# Designing an antibody against an Aeromonadaceae phage tail protein

Target phage tail protein, possibly a single domain: MKEATIICDALLEKLASVTSLSDEEQICDSDPQIDQHTPLPLAHFRELSEGKPERRGREWKRTRNIQVDLYQPASAGRAGRDQLLSEVLAALVPSTAGIPLPGTSLLTIAVGNINLEPEEVGSDTLLTSIQFSLTYTASL

Starting antibody variable domains: VH: QITLKESGPTLVKPTQTLTLTCTVSGFSRTDYDVNWIRQPPGKALEWLGVIWDDGDAYYNAAFMSRLTITKDNSKNQVVLTMNNMDPVDTATYYCARVSSLGSRKFMKYWGQGTLVTVSS VL: DIQMTQSPSSLSASVGDRVTITCKASQDVDYELAWYQQKPGKAPKLLIYDAALAVTGVPDRFSGSGYGTDFTFTISSLQPEDIATYFCQQADSYPRTFGQGTKLEIK

A model of the two together, with the target as the first chain:
Amino acid sequence: MKEATIICDALLEKLASVTSLSDEEQICDSDPQIDQHTPLPLAHFRELSEGKPERRGREWKRTRNIQVDLYQPASAGRAGRDQLLSEVLAALVPSTAGIPLPGTSLLTIAVGNINLEPEEVGSDTLLTSIQFSLTYTASL
Amino acid sequence: QITLKESGPTLVKPTQTLTLTCTVSGFSRTDYDVNWIRQPPGKALEWLGVIWDDGDAYYNAAFMSRLTITKDNSKNQVVLTMNNMDPVDTATYYCARVSSLGSRKFMKYWGQGTLVTVSS
Amino acid sequence: DIQMTQSPSSLSASVGDRVTITCKASQDVDYELAWYQQKPGKAPKLLIYDAALAVTGVPDRFSGSGYGTDFTFTISSLQPEDIATYFCQQADSYPRTFGQGTKLEIK
Repeated sequence: MKEATIICDALLEKLASVTSLSDEEQICDSDPQIDQHTPLPLAHFRELSEGKPERRGREWKRTRNIQVDLYQPASAGRAGRDQLLSEVLAALVPSTAGIPLPGTSLLTIAVGNINLEPEEVGSDTLLTSIQFSLTYTASL
Repeated sequence: QITLKESGPTLVKPTQTLTLTCTVSGFSRTDYDVNWIRQPPGKALEWLGVIWDDGDAYYNAAFMSRLTITKDNSKNQVVLTMNNMDPVDTATYYCARVSSLGSRKFMKYWGQGTLVTVSS
Repeated sequence: DIQMTQSPSSLSASVGDRVTITCKASQDVDYELAWYQQKPGKAPKLLIYDAALAVTGVPDRFSGSGYGTDFTFTISSLQPEDIATYFCQQADSYPRTFGQGTKLEIK
């Protein structure tokens, strides 16, 4: 689905606008294989599923479910975790009504579950997971 | 940050072989390609070829009879060799890499370029 | 090989003008098109990829549009620092091919 590919690429660029994620190596769209040399913070962009298409006149309304996993040093603490989460939400979710990503067919981006899972005991890495639903149109 | 730099001779005589080296620096999570592109003075960019991390290379058919691209991962270097140089091959030569995100088809990272002049 | 034809080959405009450059592919390239800026003596800089997506840090005045064979690059309000040559490039197939460039000057 080319419309969804363009939308996902645009969201990756929006993630790169977050100051602490501005290095291309801090964003990945494939398995990050986190280790001690991995630059942190890191954002892992994941495409999870697509819902059933809904016909809307001559177009189809489609929904793609994605997830952004944020990895940070444990030393960032609660404050650092909440700061990065806020910055990512601000970058990806527009504060005003209208077209979320100009040049794409994205209609809305909705925030789903946010999981603030603790790491394992002894881990030096924090993980925050944010689910999003991307509603967009495709022509026949 | 990924950086690329071309090095090699700036003057080559007709029929000689050009050898240029692209040195890649910086951290990378993923394997990367290296593309060679040239630009004759005042003319369009010409894509010469690409080499991937596994050492596979693919060449523009217009140059493939005299072009070889090889890789030395131990030195983070890619080498372009072009045989039988002619004055029409005078150009600025760039090495470039695509983004590691998205489509991976457009050159995001470029070296500064090196002008190679072919004349007697 | 897919031929990329740009129009115009050169352009002179005043600060604040809207500038439009077009690129036509000899074959359908879907959205697989980029726009580069090249200042004298410098390497090209990627501005727009996938026809319409701006690279992070590219000013909002730069935009692209199009699909298939006909593509447009626009500078909404020309600035003095925008003096450069602009190129399109297709990535639908090998070899990658570039437009011949549009040299943009300020009056």

The site combines a helical face of the target, including Ile6, Asp9, Ala10 and Glu13, with an acidic stretch containing Glu24, Glu25 and Asp29. The starting antibody's light chain covers the helix, and its heavy chain meets the acidic stretch. Numbering runs sequentially along each chain.

All structures and binding outcomes here are computed predictions, not experimental measurements.

## Trial 1

What happens when heavy-chain S99N joins light-chain Y31D, Y49R and L53W? Heavy-chain Ser99 hydrogen-bonds to target Glu24. Light-chain Tyr31 rests on target Lys2 and Ile6, Tyr49 bonds to target Asp9 and Glu13, and Leu53 covers target Ile6, Asp9 and Ala10.

The combination is predicted to be deleterious, so the starting antibody remains the working design. The variant cannot be placed reliably on the target, and no single change can be blamed.

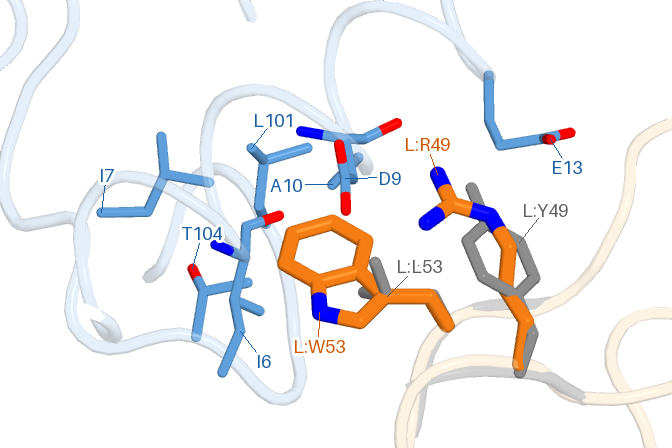
Light-chain L53W and Y49R are overlaid on the earlier pose near target Ile6, Asp9 and Glu13, with old side chains gray, new ones orange and target residues blue. Throughout, dashed lines are the polar contacts of just the one model drawn; a bond that most other predictions lack is treated as absent in the text.

## Trial 2

How do heavy-chain T30R, S99N and S100Y fare with light-chain Y31H? Thr30 grazes target Glu25, both serines hydrogen-bond to target Glu24, and Tyr31 lies against target Lys2 and Ile6.

This set is predicted to be deleterious and is dropped. Its pose is too uncertain to interpret. Both sets so far share S99N, but neither isolates it.

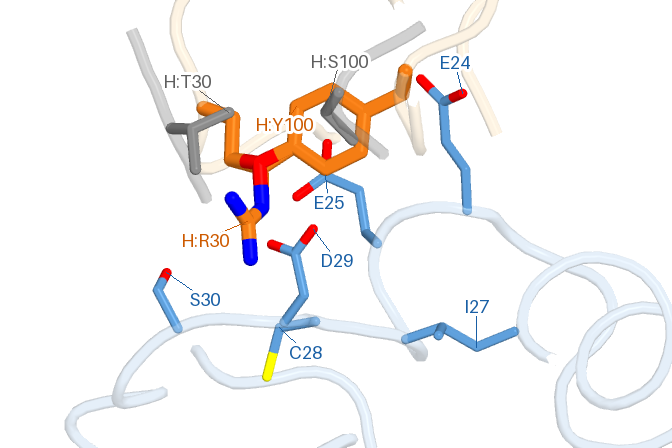
Heavy-chain S100Y and T30R appear with target Glu24, Glu25 and Asp29.

## Trial 3

What does light-chain A52V do? Ala52, in the CDR-L2 loop, just reaches target Gly103.

The change is predicted to be beneficial and is kept. Valine lightly touches target Ile6 as well as Gly103, so its extra methyl groups may extend the nonpolar contact beside the helix.

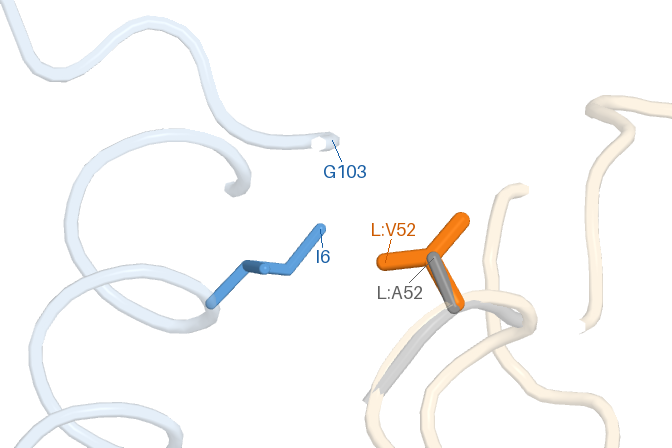
Light-chain A52V is shown with target Ile6 and Gly103.

## Trial 4

What follows from heavy-chain S100T? Ser100, in CDR-H3, sits against target Glu24 and hydrogen-bonds to it through both backbone and side chain.

Predicted to be beneficial, threonine enters the working design. It makes the same contacts. Its branched side chain may steady the loop while preserving the hydroxyl that suits the target's carboxylate.

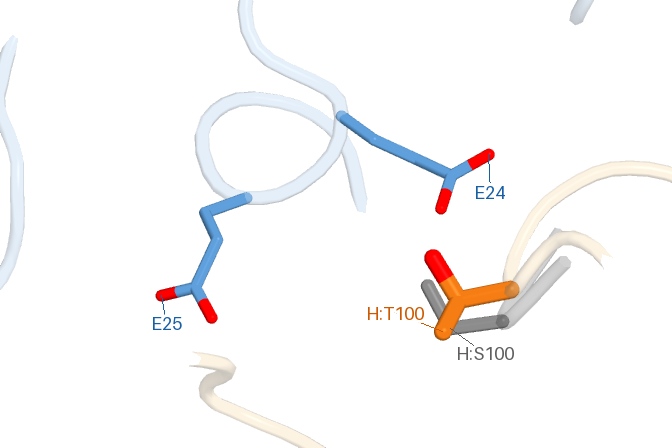
Heavy-chain S100T appears beside target Glu24 and Glu25.

## Trial 5

What is the effect of heavy-chain D56N with light-chain A91V? Neither old residue, in CDR-H2 and CDR-L3 respectively, steadily contacts the target.

The pair is predicted to be beneficial and is carried forward. The new residues make no steady contact either. Removing a negative charge may help against an acidic site, but the two effects cannot be separated.

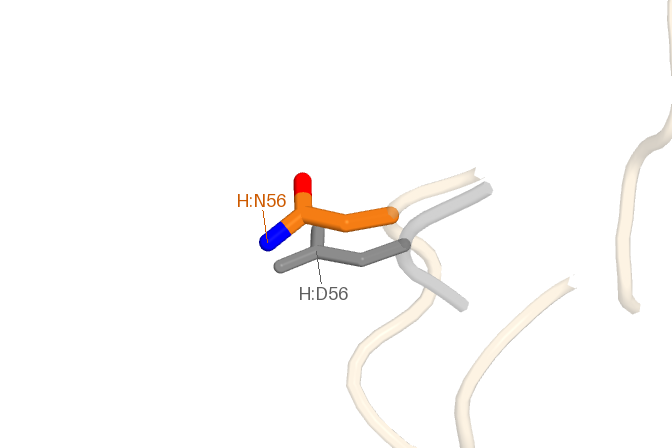
Heavy-chain D56N is shown with no target residue nearby.

## Trial 6

How does light-chain R96Y fare? Arg96, in CDR-L3, has no lasting target contact.

The swap is predicted to be neutral, and arginine stays. Tyrosine also leaves the target unengaged, which probably explains the indifference.

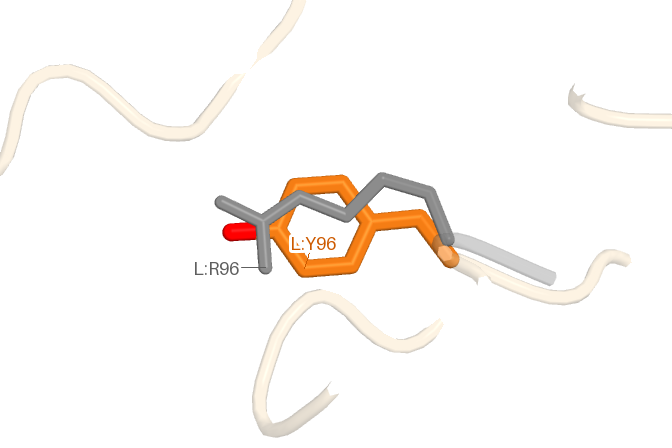
Light-chain R96Y appears without target neighbors.

## Trial 7

What about light-chain E32Q? Glu32, in CDR-L1, has no steady partner on the target.

This change is also predicted to be neutral and is left out. Glutamine gains no contact, and removing negative charge does not appear to help everywhere.

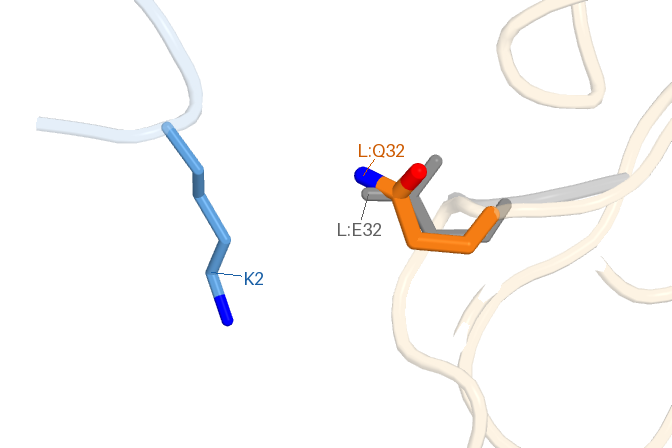
Light-chain E32Q is drawn with target Lys2.

## Trial 8

What comes of heavy-chain D33S and F106Y with light-chain Y49F and V55P? Neither heavy-chain residue steadily touches the target. Light-chain framework Tyr49 hydrogen-bonds to target Glu13 and the Asp9 backbone, while light-chain Val55 grazes that glutamate.

Together they are predicted to be beneficial, and all four are kept. Phe49 gives up the hydrogen bonds but still rests on target Glu13, which Pro55 brushes; the heavy-chain pair gains no contact. Proline may stiffen CDR-L2, and losing Asp33 may ease repulsion, but no change can be credited alone.

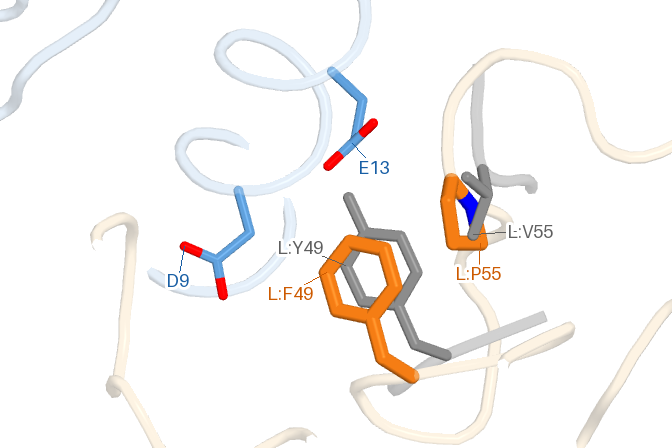
Light-chain Y49F and V55P appear with target Asp9 and Glu13.

## Trial 9

How do heavy-chain W52D and K108Q combine with light-chain F49Y and V91T? Lys108 forms a salt bridge with target Glu24, and Phe49 leans on target Glu13. The other two lack steady contacts.

The set is predicted to be deleterious and is discarded. Tyr49 bonds to target Glu13, but target Glu24 loses both the salt bridge and its bond to heavy-chain Ser99. A looser hold on that acid is one plausible cause.

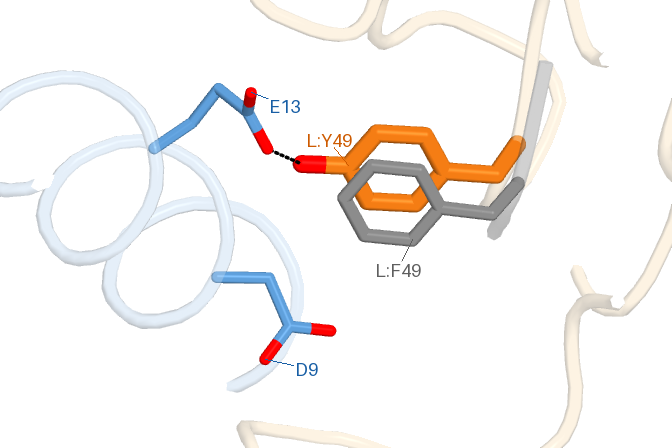
Light-chain F49Y is shown beside target Asp9 and Glu13.

## Trial 10

What do light-chain L53M and A54Y do in CDR-L2? Leu53 nestles against target Ile6, Asp9, Ala10 and Pro100, while Ala54 skims target Glu13.

They are predicted to be strongly deleterious, so neither is kept. Methionine reaches target Thr104 but leaves Asp9 and Pro100, and Tyr54 finds no partner. Heavy-chain Leu101 also slips off target Cys28. An unbranched side chain may fit the helix less well, though the bulky tyrosine could contribute.

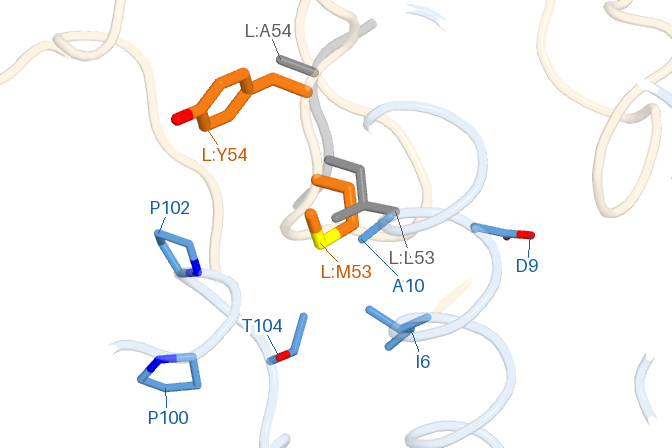
Light-chain L53M and A54Y appear with target Ile6, Asp9, Ala10, Pro100 and Thr104.

## Trial 11

What results from heavy-chain R29L, T100G and K108Y with light-chain F49Y? Arg29 brushes target Glu25 and Cys28, Thr100 and Lys108 both engage target Glu24, and Phe49 lies on target Glu13.

Predicted to be strongly deleterious, the combination is set aside. Tyr49 bonds to target Glu13, but Leu29 and Tyr108 make no steady contact, and Gly100 keeps only the backbone bond. Other heavy-chain contacts with target Glu25, Cys28 and Asp29 also vanish, suggesting a broad loss of fit along the acidic stretch.

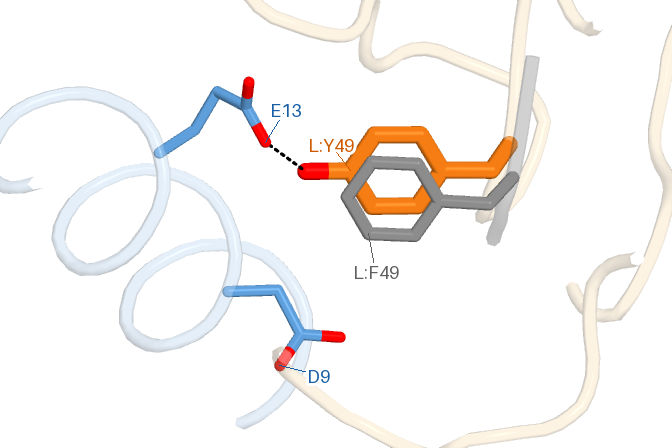
Light-chain F49Y is drawn near target Asp9 and Glu13.

## Trial 12

How does light-chain T56N compare? Thr56, in CDR-L2, hydrogen-bonds to target Glu13 and lies against target Ala16 and Ser17.

Asparagine is predicted to be neutral, so threonine remains. Asn56 keeps the packing and its own backbone bond to target Glu13. A new bond to the target's Ala16 backbone may offset those it loses.

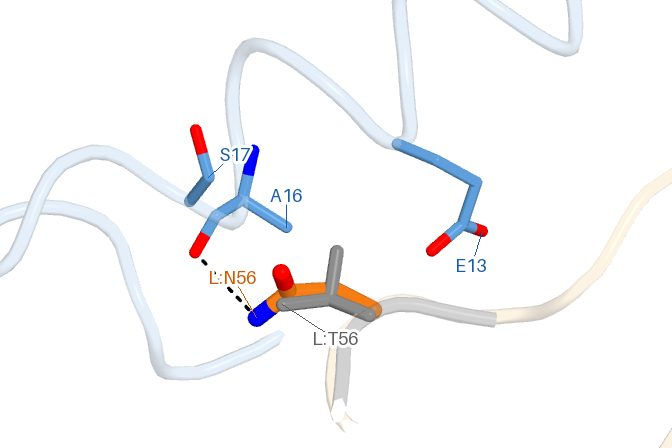
Light-chain T56N appears with target Glu13, Ala16 and Ser17.

## Trial 13

What happens with heavy-chain S28W and light-chain Y31Q? Ser28, in CDR-H1, grazes target Glu25, and Tyr31 covers target Lys2, Thr5 and Ile6.

The pair is predicted to be neutral and is not adopted. Trp28 bonds to target Glu25 through its backbone and meets target Thr38, Pro39 and Leu42. Heavy-chain Arg29 replaces Phe27 against target Glu25, while light-chain Gln31 only skims the helix. Gains and losses may cancel.

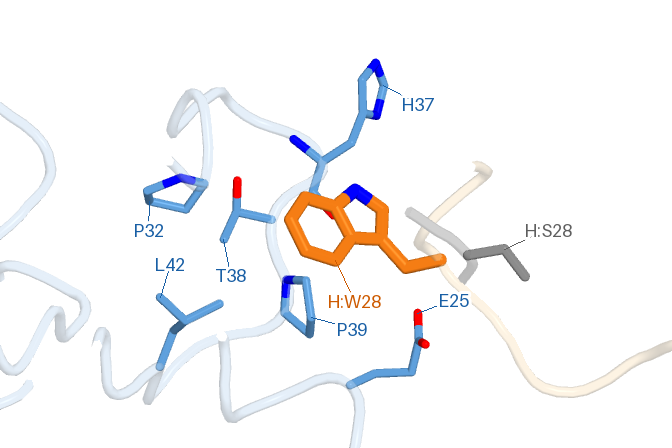
Heavy-chain S28W is shown with target Glu25, Thr38, Pro39 and Leu42.

## Trial 14

What about heavy-chain S28Y with R97Q? Ser28 lightly touches target Glu25, with which Arg97 forms a salt bridge.

The result is predicted to be neutral, leaving the working design unchanged. Tyr28 adds a backbone bond to target Glu25 and rests on it and target Pro39, perhaps compensating for the lost salt bridge.

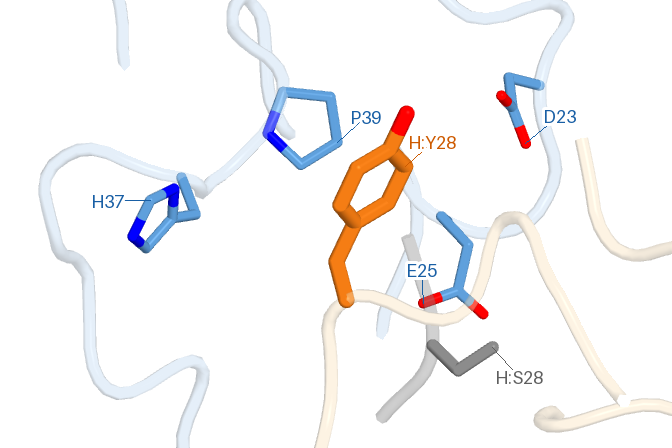
Heavy-chain S28Y appears near target Glu25 and Pro39.

## Trial 15

What does heavy-chain R29L do alone? Arg29, in CDR-H1, brushes target Glu25 and Cys28.

The change is predicted to be strongly deleterious and is dropped. Leucine makes no steady contact. Although heavy-chain Thr100 gains packing against target Glu24, heavy-chain Phe27, Ser99 and Arg104 lose their interactions with target Glu25, Glu24 and Asp29, respectively. Arginine may support the loops' placement or attract the acidic surface, which could also help explain trial 11.

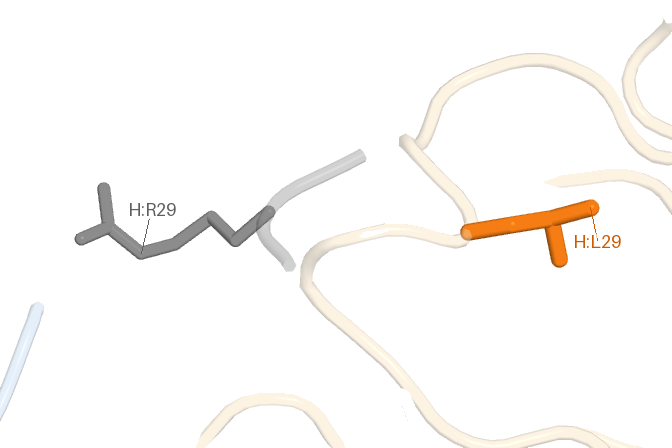
Heavy-chain R29L is shown with the old binder overlaid on the new pose and no target residue nearby.

## Trial 16

How does light-chain L53Y fare? Leu53 contacts target Ile6, Asp9, Ala10 and Pro100.

Tyrosine is predicted to be strongly deleterious, so leucine stays. The ring meets only target Ala10 and Leu101. Heavy-chain Leu101 loses target Cys28, and light-chain Tyr31 loses target Thr5. This spot seems to suit leucine's compact branching, consistent with the earlier sets containing tryptophan or methionine.

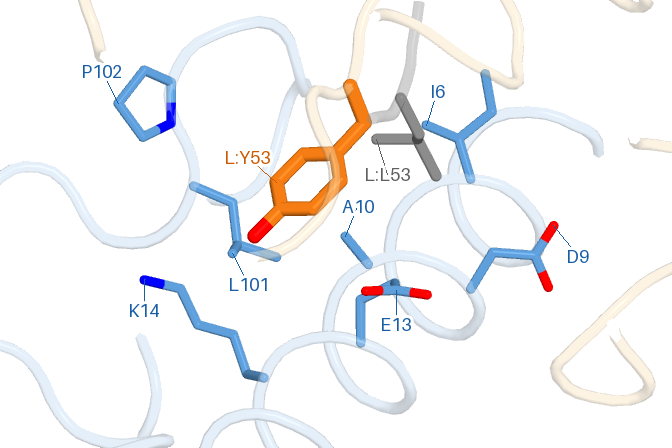
Light-chain L53Y appears with target Ile6, Asp9, Ala10 and Leu101.

## The best design

The design from trial 8 is the best overall and is predicted to be far better than the start. It carries heavy-chain D33S, D56N, S100T and F106Y, and light-chain Y49F, A52V, V55P and A91V.

Final sequence: VH: QITLKESGPTLVKPTQTLTLTCTVSGFSRTDYSVNWIRQPPGKALEWLGVIWDDGNAYYNAAFMSRLTITKDNSKNQVVLTMNNMDPVDTATYYCARVSTLGSRKYMKYWGQGTLVTVSS VL: DIQMTQSPSSLSASVGDRVTITCKASQDVDYELAWYQQKPGKAPKLLIFDAVLAPTGVPDRFSGSGYGTDFTFTISSLQPEDIATYFCQQVDSYPRTFGQGTKLEIK

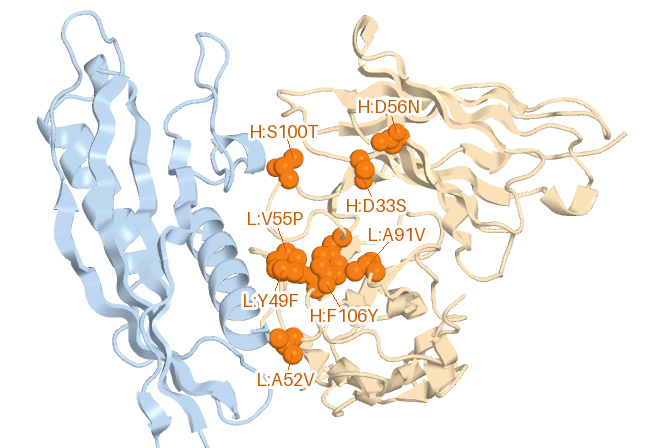
The final complex shows the target in pale blue, the binder in pale orange and changed side chains as orange spheres.

## What this target wants

Along the acidic stretch, the predictions favor positive charges and hydroxyl groups. Heavy-chain Arg97, Arg104 and Lys108 pair with target Glu25, Asp29 and Glu24, respectively, while heavy-chain Ser99, Thr100 and Tyr109 hydrogen-bond to target Glu24. Heavy-chain Phe27 and Leu101 add nonpolar packing, and heavy-chain Arg29 matters despite its faint contacts.

On the helix, they favor closely fitting nonpolar side chains, especially light-chain Leu53 with Val52 beside it. Light-chain Tyr31, Phe49 and Tyr67 supply aromatic packing, and light-chain position 56 accepts either threonine or asparagine for hydrogen bonding.

The predictions argue against swapping heavy-chain Arg29 for leucine, placing a large ring at light-chain position 53 and, less certainly, stripping target Glu24 of its partners.